The target was a YhcH/YjgK/YiaL family protein from Pasteurellaceae.

Target sequence: MIFGHISNVNPNPYPQAIRLALEYLTKTDFDAMTPGRYSLKGDKIYVQVLDLETKPKAEYLPEIHRTFIDVQYLHAGTEIMAVSPDLGNNPVAIEYDPERDILYYAEVENEQELHCQPGNFAVFFPEDTHRAAIYDGSGKIRKIVVKIALSEIEESL

Starting nanobody, numbered sequentially along the chain: EVQLVESGGGVVQPGGSLRLSCAASGFTVYDYVMSWVRQAPGKGPEWVSRITAKSDKTYYADSVKGRFTISRDNSKNTLYLQMNSLRPEDTALYYCARWDYPEHRFLSSSQGTLVTVSS

Computed backbone of the complex, before any changes:
């Protein structure tokens, strides 16, 4: 996983698809956008603009994706993003759904909490279990999730 | 249109038993991951138990393993929590929740049912 702040990131070391996502997050006025899905490159790279209520951690399940990478960016409010490396030994709560590209675990070990402020972002790869929108002082947030097909990373070289 | 109504709470002595019910409407309980959550006075919500969709695999928090049993009756569209060997630390507001794919979280009733374990 990658954790940083959009105001101080060097995108040059990252794969081209991740660099495109970070540059988009830097340059876009999300206050001017409505919640919804926007395409950056067909179905391979797309953006979700989300207005969410934050809830206690217990209301969320840790999740993984198999065919997409998440670039999650906090635009307004505060949240916790929780993360743990997937070692293949977590109990499954909800089996993999290929249409949603998601599997949920019942629990994970050694979960780390990222206390996020506006401008913080995280990149979650398929091996990174995560749950987000966890309450950390703000009842409501605006966040952006850029979804990058894993094939776009493998082709970026 | 989705509703969850909890019942079966009350006051019980340590070592006692209670069975909580969660009557569901607006969806079929069998088709969803269902959960029990509790909130003790002055504490945050704590996950208690979960049952999988379209199967009967069950999961429990370590604090309740061997004492609590989650189940459902599909003919009554109802989720249950059988609580045995109750302890004072089990005192909490108990509520059931359904998994909500759009929001990536459990959707819970605000009502719940109060369990008090006290001598």
């Amino acid at each position: 996983m990658i954790f940083g702040h959009i105001s101080n990131v060097n995108p040059n070391p990252y794969p081209q698809a991740i660099r495109l996502a970070l540059e988009y997050l830097t340059k876009t006025d999300f206050d001017a956008m409505t919640p919804g899905r926007y395409s950056l490159k067909g179905d391979k790279i797309y953006v979700q603009v989300l207005d969410l209520e934050t809830k206690p951690k217990a209301e969320y399940l840790p999740e993984i994706h198999r065919t997409f990478i998440d670039v999650q960016y906090l635009h307004a409010g505060t949240e916790i993003m929780a993360v743990s490396p997937d070692l293949g030994n977590n109990p499954v709560a909800i089996e993999y759904d290929p249409e949603r590209d998601i599997l949920y675990y019942a629990e994970v070990e050694n979960e780390q909490e990222l206390h996020c402020q506006p401008g913080n972002f995280a990149v979650f790869f398929p091996e990174d279990t995560h749950r987000a929108a966890i309450y950390d002082g703000s009842g409501k947030i605006r966040k952006i999730v850029v979804k990058i097909a894993l094939s776009e990373i493998e082709e970026s070289l | 249109e989705v509703q969850l109504v909890e019942s079966g709470g009350g006051v019980v002595q340590p070592g006692g038993s209670l069975r909580l019910s969660c009557a569901a409407s607006g969806f079929t309980v069998y088709d969803y991951v269902m959960s029990w959550v509790r909130q003790a006075p002055g504490k945050g919500p704590e996950w208690v138990s979960r049952i999988t969709a379209k199967s009967d695999k069950t999961y429990y928090a370590d604090s309740v393993k061997g004492r609590f049993t989650i189940s459902r009756d599909n003919s009554k569209n109802t989720l249950y929590l059988q609580m045995n060997s109750l302890r004072p630390e089990d005192t909490a507001l108990y509520y059931c929740a359904r998994w909500d794919y759009p929001e990536h979280r459990f959707l819970s009733s605000s009502q719940g049912t109060l369990v008090t374990v006290s001598s």

Every structure and binding outcome described here is a computed prediction, and none was measured in an experiment.

## Trial 1: R105I

The nanobody mutation R105I was predicted to diminish binding, so the starting design remained the incumbent. R105 had lain against target K55, E59 and Y60, forming a salt bridge with E59. With isoleucine, the nanobody could not be placed reliably. The arginine's contacts were probably worth more than any relief from removing a positive charge beside K55.

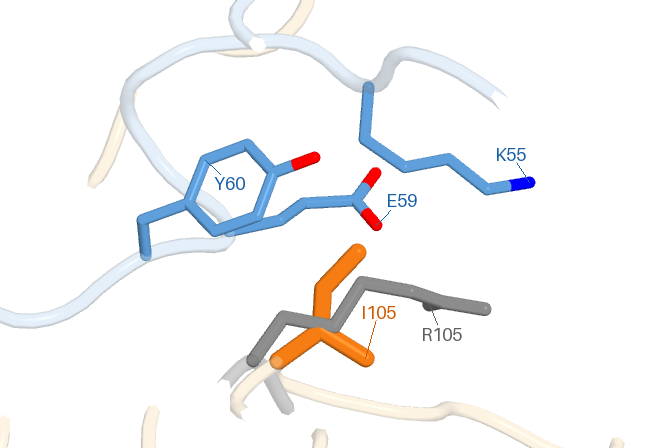
R105I, with the old side chain in gray, the new one in orange, and target K55, E59 and Y60 in blue. Dashes in these pictures mark polar contacts in a single prediction; the text counts only contacts that most of the models share.

## Trial 2: S108N

S108N left the score essentially unchanged and was not kept. The serine only grazed target E59, and asparagine found no consistent partner, which suggests that this position at the rim contributed little.

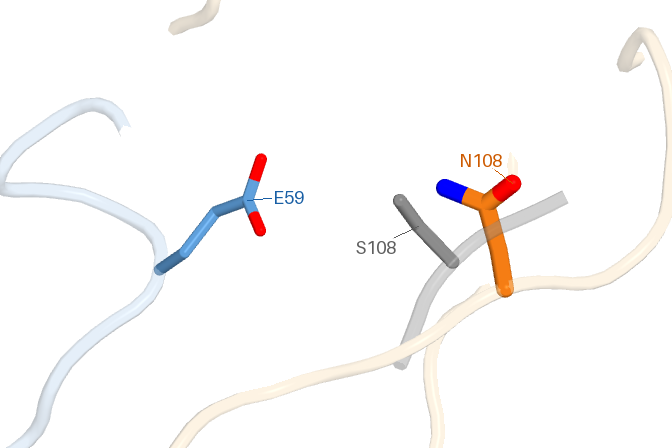
S108N beside target E59.

## Trial 3: H104R

H104R was superior by the score and became the incumbent. The nanobody's histidine had hydrogen-bonded to target Y104. Arginine kept that bond and added a salt bridge to E63, in a target loop. Its greater reach and dependable positive charge probably let one side chain serve both partners.

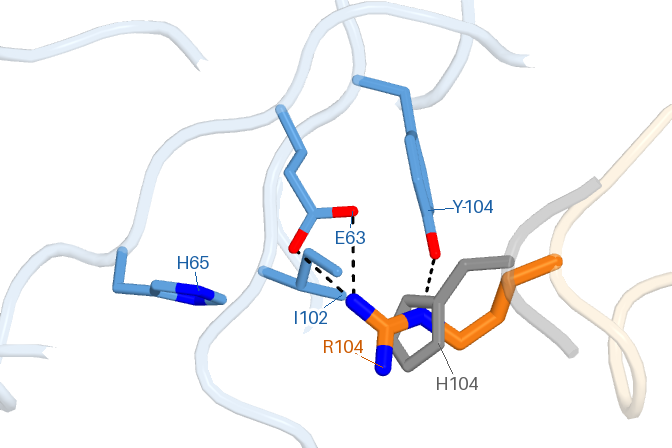
H104R among target E63, H65, I102 and Y104.

## Trial 4: R50W

By the score, R50W was inferior to the incumbent. Nanobody R50 had rested on target L61 and hydrogen-bonded to the backbone of target A106, though it sat near the like charge of target R131. Tryptophan touched both L61 and A106 but lost the hydrogen bond. That bond may have mattered more than the extra nonpolar surface or the removal of the charge.

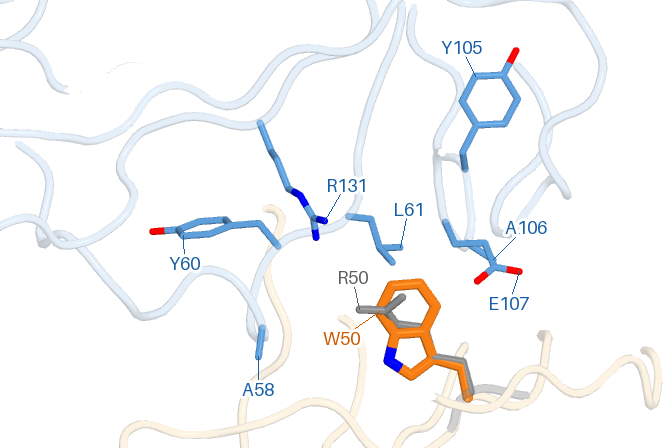
R50W with target residues including L61, A106 and R131.

## Trial 5: F106Y

F106Y was predicted to diminish binding sharply. Nanobody F106 had packed against target E59 and L61 while its backbone hydrogen-bonded to that of E59. The tyrosine variant gave no trustworthy model of the complex. The added hydroxyl may have lacked room or a polar partner, but the contacts could not establish that.

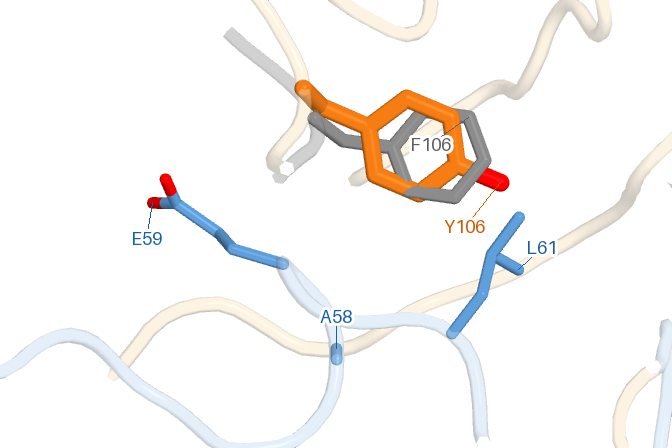
F106Y near target A58, E59 and L61.

## Trial 6: R105K

R105K came out far inferior by the score. The arginine's salt bridge to target E59 and its contacts with target K55 and Y60 gave way to an uncertain binding arrangement. Since lysine is also positive, charge alone seemed insufficient. Arginine's flat guanidinium group, which isoleucine also lacked, may have suited both the acid and the neighboring ring.

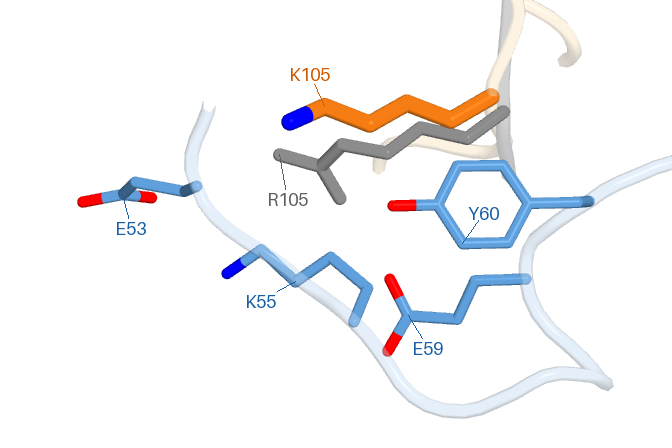
R105K with target E53, K55, E59 and Y60.

## Trial 7: F106R

Predicted binding was greatly diminished by F106R. Where phenylalanine had covered target E59 and L61, arginine left the complex without a dependable model. The nearby glutamate might look like a partner for arginine, but a charged group was probably a poor replacement for a ring against leucine.

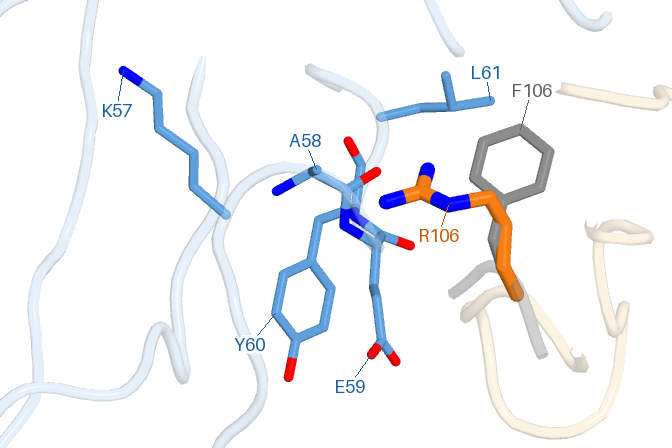
F106R laid onto the earlier design's pose, with target K57, A58, E59, Y60 and L61.

## Trial 8: Y59D

The Y59D variant was far inferior by the score, leaving H104R as the only retained mutation. Nanobody Y59 had leaned on target P91 and A106, and with aspartate no convincing complex emerged. A short, charged side chain was presumably ill suited to covering these nonpolar loop residues.

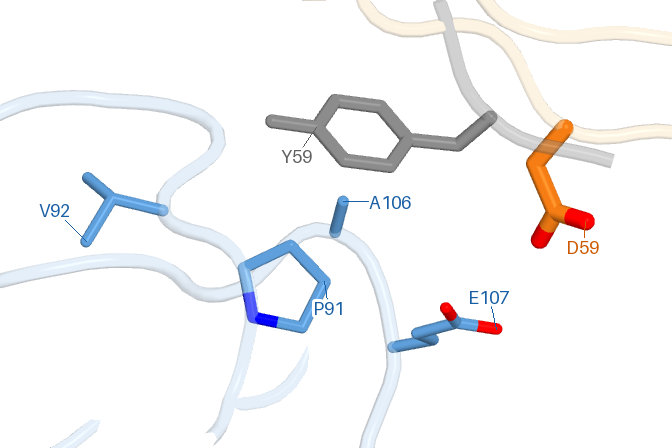
Y59D with target P91, V92, A106 and E107.

## Trial 9: P102E

P102E was predicted to boost binding and joined H104R in the incumbent. Neither proline nor glutamate made a persistent contact with the target, so the contacts do not explain the gain. The position lies in the nanobody's third hypervariable loop (CDR3), where a change in backbone freedom or charge could have acted indirectly.

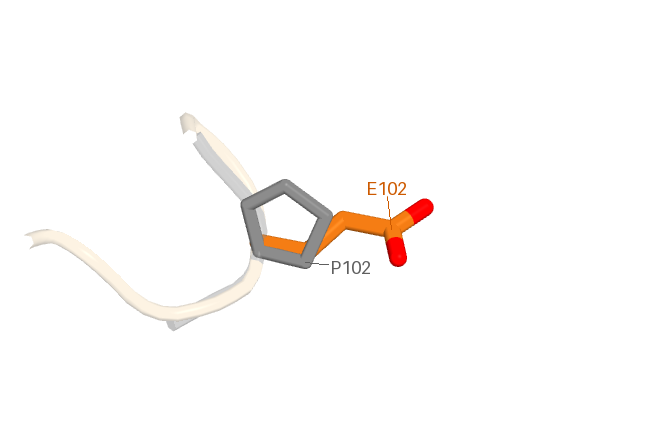
P102E, with no target residue close enough to be drawn.

## Trial 10: W99L

Against the new incumbent, W99L was far inferior by the score. Nanobody W99 had spanned a hydrophobic patch formed by target Y60, L61, I94 and Y104. With leucine, the nanobody's position on the target became uncertain. Leucine is hydrophobic too, but was probably too small to bridge these separate loops.

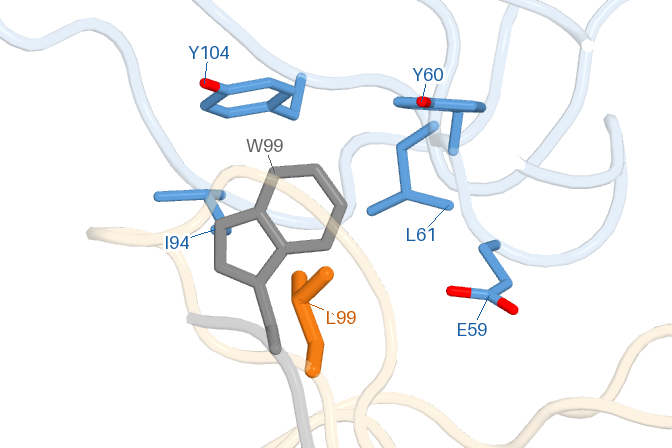
W99L among target E59, Y60, L61, I94 and Y104.

## Trial 11: W99V

W99V was predicted to diminish binding severely, and its complex could not be modelled with confidence. Valine is shorter than leucine and branches close to the backbone, so it was unlikely to replace the indole's broad contact with target Y60, L61, I94 and Y104.

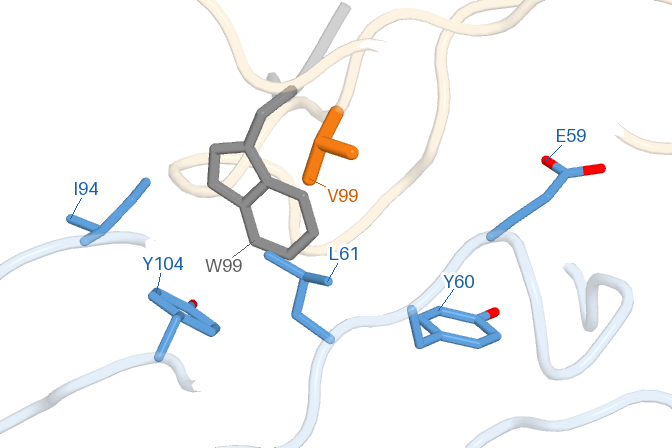
W99V with target E59, Y60, L61, I94 and Y104.

## Trial 12: F106I

The score rated F106I far inferior to the incumbent. Isoleucine preserved the backbone hydrogen bond and packing with target E59 but no longer reached target L61. Elsewhere, nanobody W99 lost touch with target Y60, while nanobody R50 gained packing against target A106. The branched side chain may therefore have disturbed the fit of neighboring residues as well as its own.

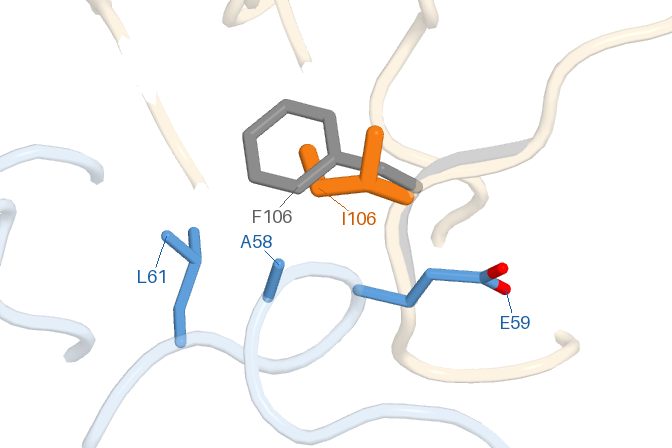
F106I beside target A58, E59 and L61.

## Trial 13: W99Y

With W99Y, predicted binding was greatly diminished. Tyrosine still met target L61, I94 and Y104, but the contact with target Y60 disappeared. Taken with leucine and valine, this suggested that neither hydrophobicity nor an aromatic ring was enough, and that the patch favored the full breadth of tryptophan.

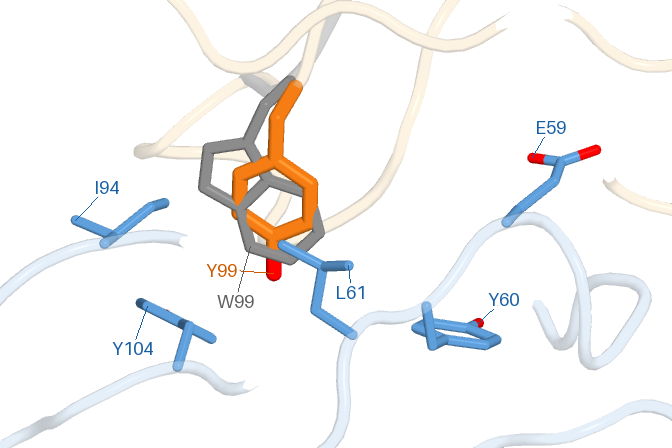
W99Y among target E59, Y60, L61, I94 and Y104.

## Trial 14: F106G

F106G was inferior by the score. Glycine retained the backbone hydrogen bond to target E59 but gave up the packing against E59 and target L61, while nanobody R50 picked up packing against target A106. The penalty was milder than for isoleucine, so leaving the space empty may have been less disruptive than filling it with an unsuitable shape.

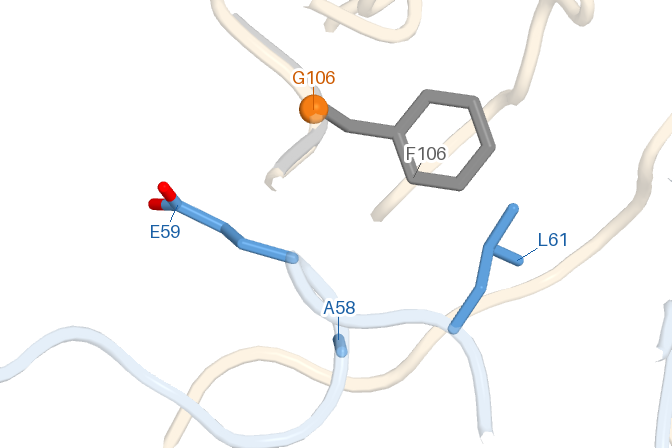
F106G near target A58, E59 and L61.

## Trial 15: F106M

F106M was predicted to diminish binding, and the incumbent stood. Methionine kept the backbone bond to target E59 and touched both E59 and target L61, as phenylalanine had. Nanobody V33 and R50 gained packing against target A93 and A106, respectively, but nanobody W99 parted from target Y60. A flexible chain could apparently reach the ring's partners without reproducing the same overall fit.

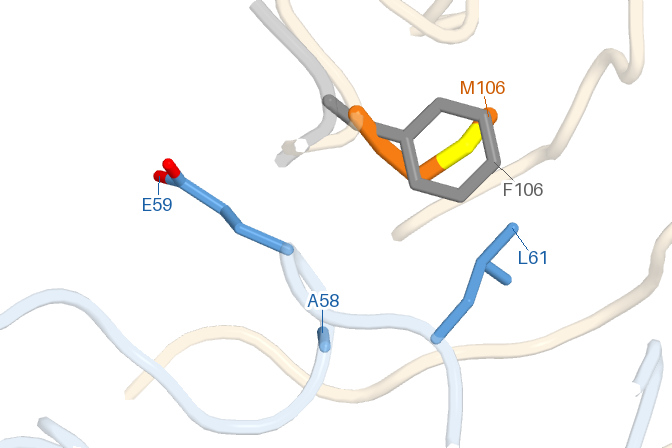
F106M with target A58, E59 and L61.

## Trial 16: R105K

R105K, now made in the incumbent carrying P102E, was again far inferior by the score. Without the arginine that paired with target E59 and lay along target K55 and Y60, the placement of the nanobody was once more unreliable. The preference for arginine thus held with either proline or glutamate at nanobody position 102.

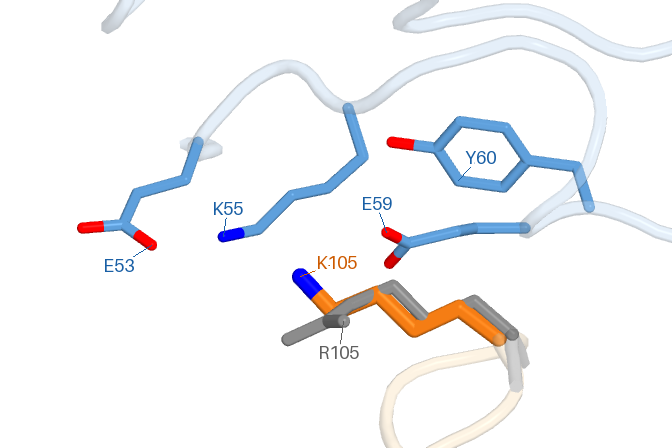
R105K beside target E53, K55, E59 and Y60.

## Trial 17: T52L

T52L was predicted to boost binding greatly and gave a new incumbent. Both threonine and leucine sat against A93 in a target loop, and with leucine present, nanobody Y59 also packed against target E107. The larger, nonpolar side chain may have covered the alanine better and helped seat the tyrosine, though such modest contact changes only partly explain so large a gain.

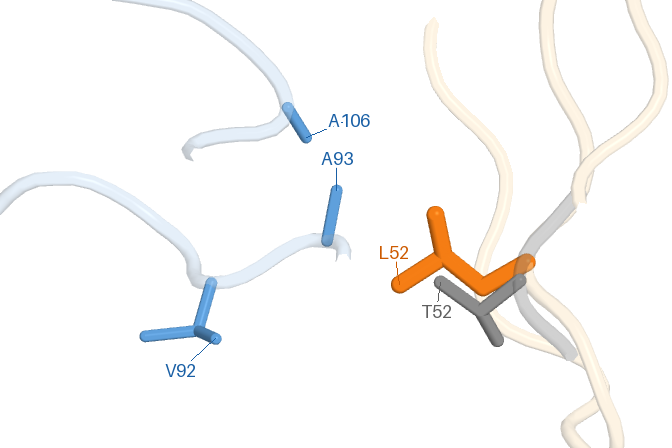
T52L with target V92, A93 and A106.

## What the target wants from a binder

The best design of the series carried T52L, P102E and H104R. It was far superior to the start by the score, and its interface was modelled with confidence.

Final sequence: EVQLVESGGGVVQPGGSLRLSCAASGFTVYDYVMSWVRQAPGKGPEWVSRILAKSDKTYYADSVKGRFTISRDNSKNTLYLQMNSLRPEDTALYYCARWDYEERRFLSSSQGTLVTVSS

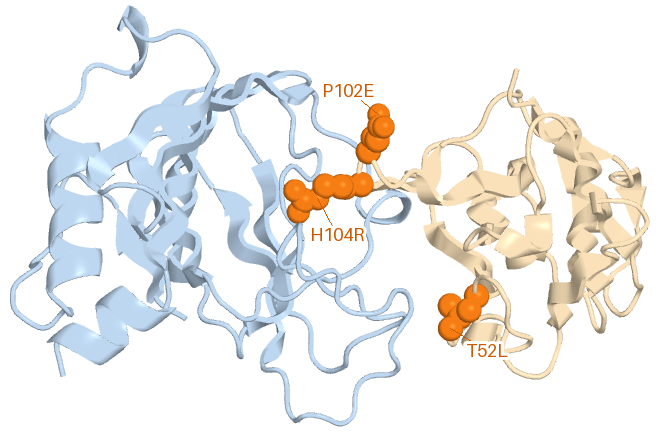
The whole final complex, with the target in pale blue, the nanobody in pale orange, and the side chains changed by T52L, P102E and H104R as orange spheres.

The predictions favored a binder anchored by large, specifically shaped side chains in CDR3. Tryptophan at 99 spanned target Y60, L61, I94 and Y104, and phenylalanine at 106 covered target E59 and L61 while bonding to the E59 backbone. Arginine was preferred at 105, where it paired with target E59, and at 104, where it engaged target E63 and Y104. Glutamate was favored over proline at 102 without any evident partner.

Outside that loop, the predictions favored leucine at 52 against target A93, tyrosine at 59 across target P91, A106 and E107, and arginine at 50, which in the final model hydrogen-bonded to the backbones of target A58 and A106. Nanobody V33, P45, W47 and Y101 also touched the target but were never varied, so their preferences remain unknown.

The changes to avoid, by these predictions, were shrinking the nanobody's W99, replacing its F106 ring, putting aspartate at 59, and giving up R50 or R105, even though each lay near a positive charge on the target. Chemical resemblance offered little protection, since R105K, F106Y and W99Y all greatly diminished predicted binding.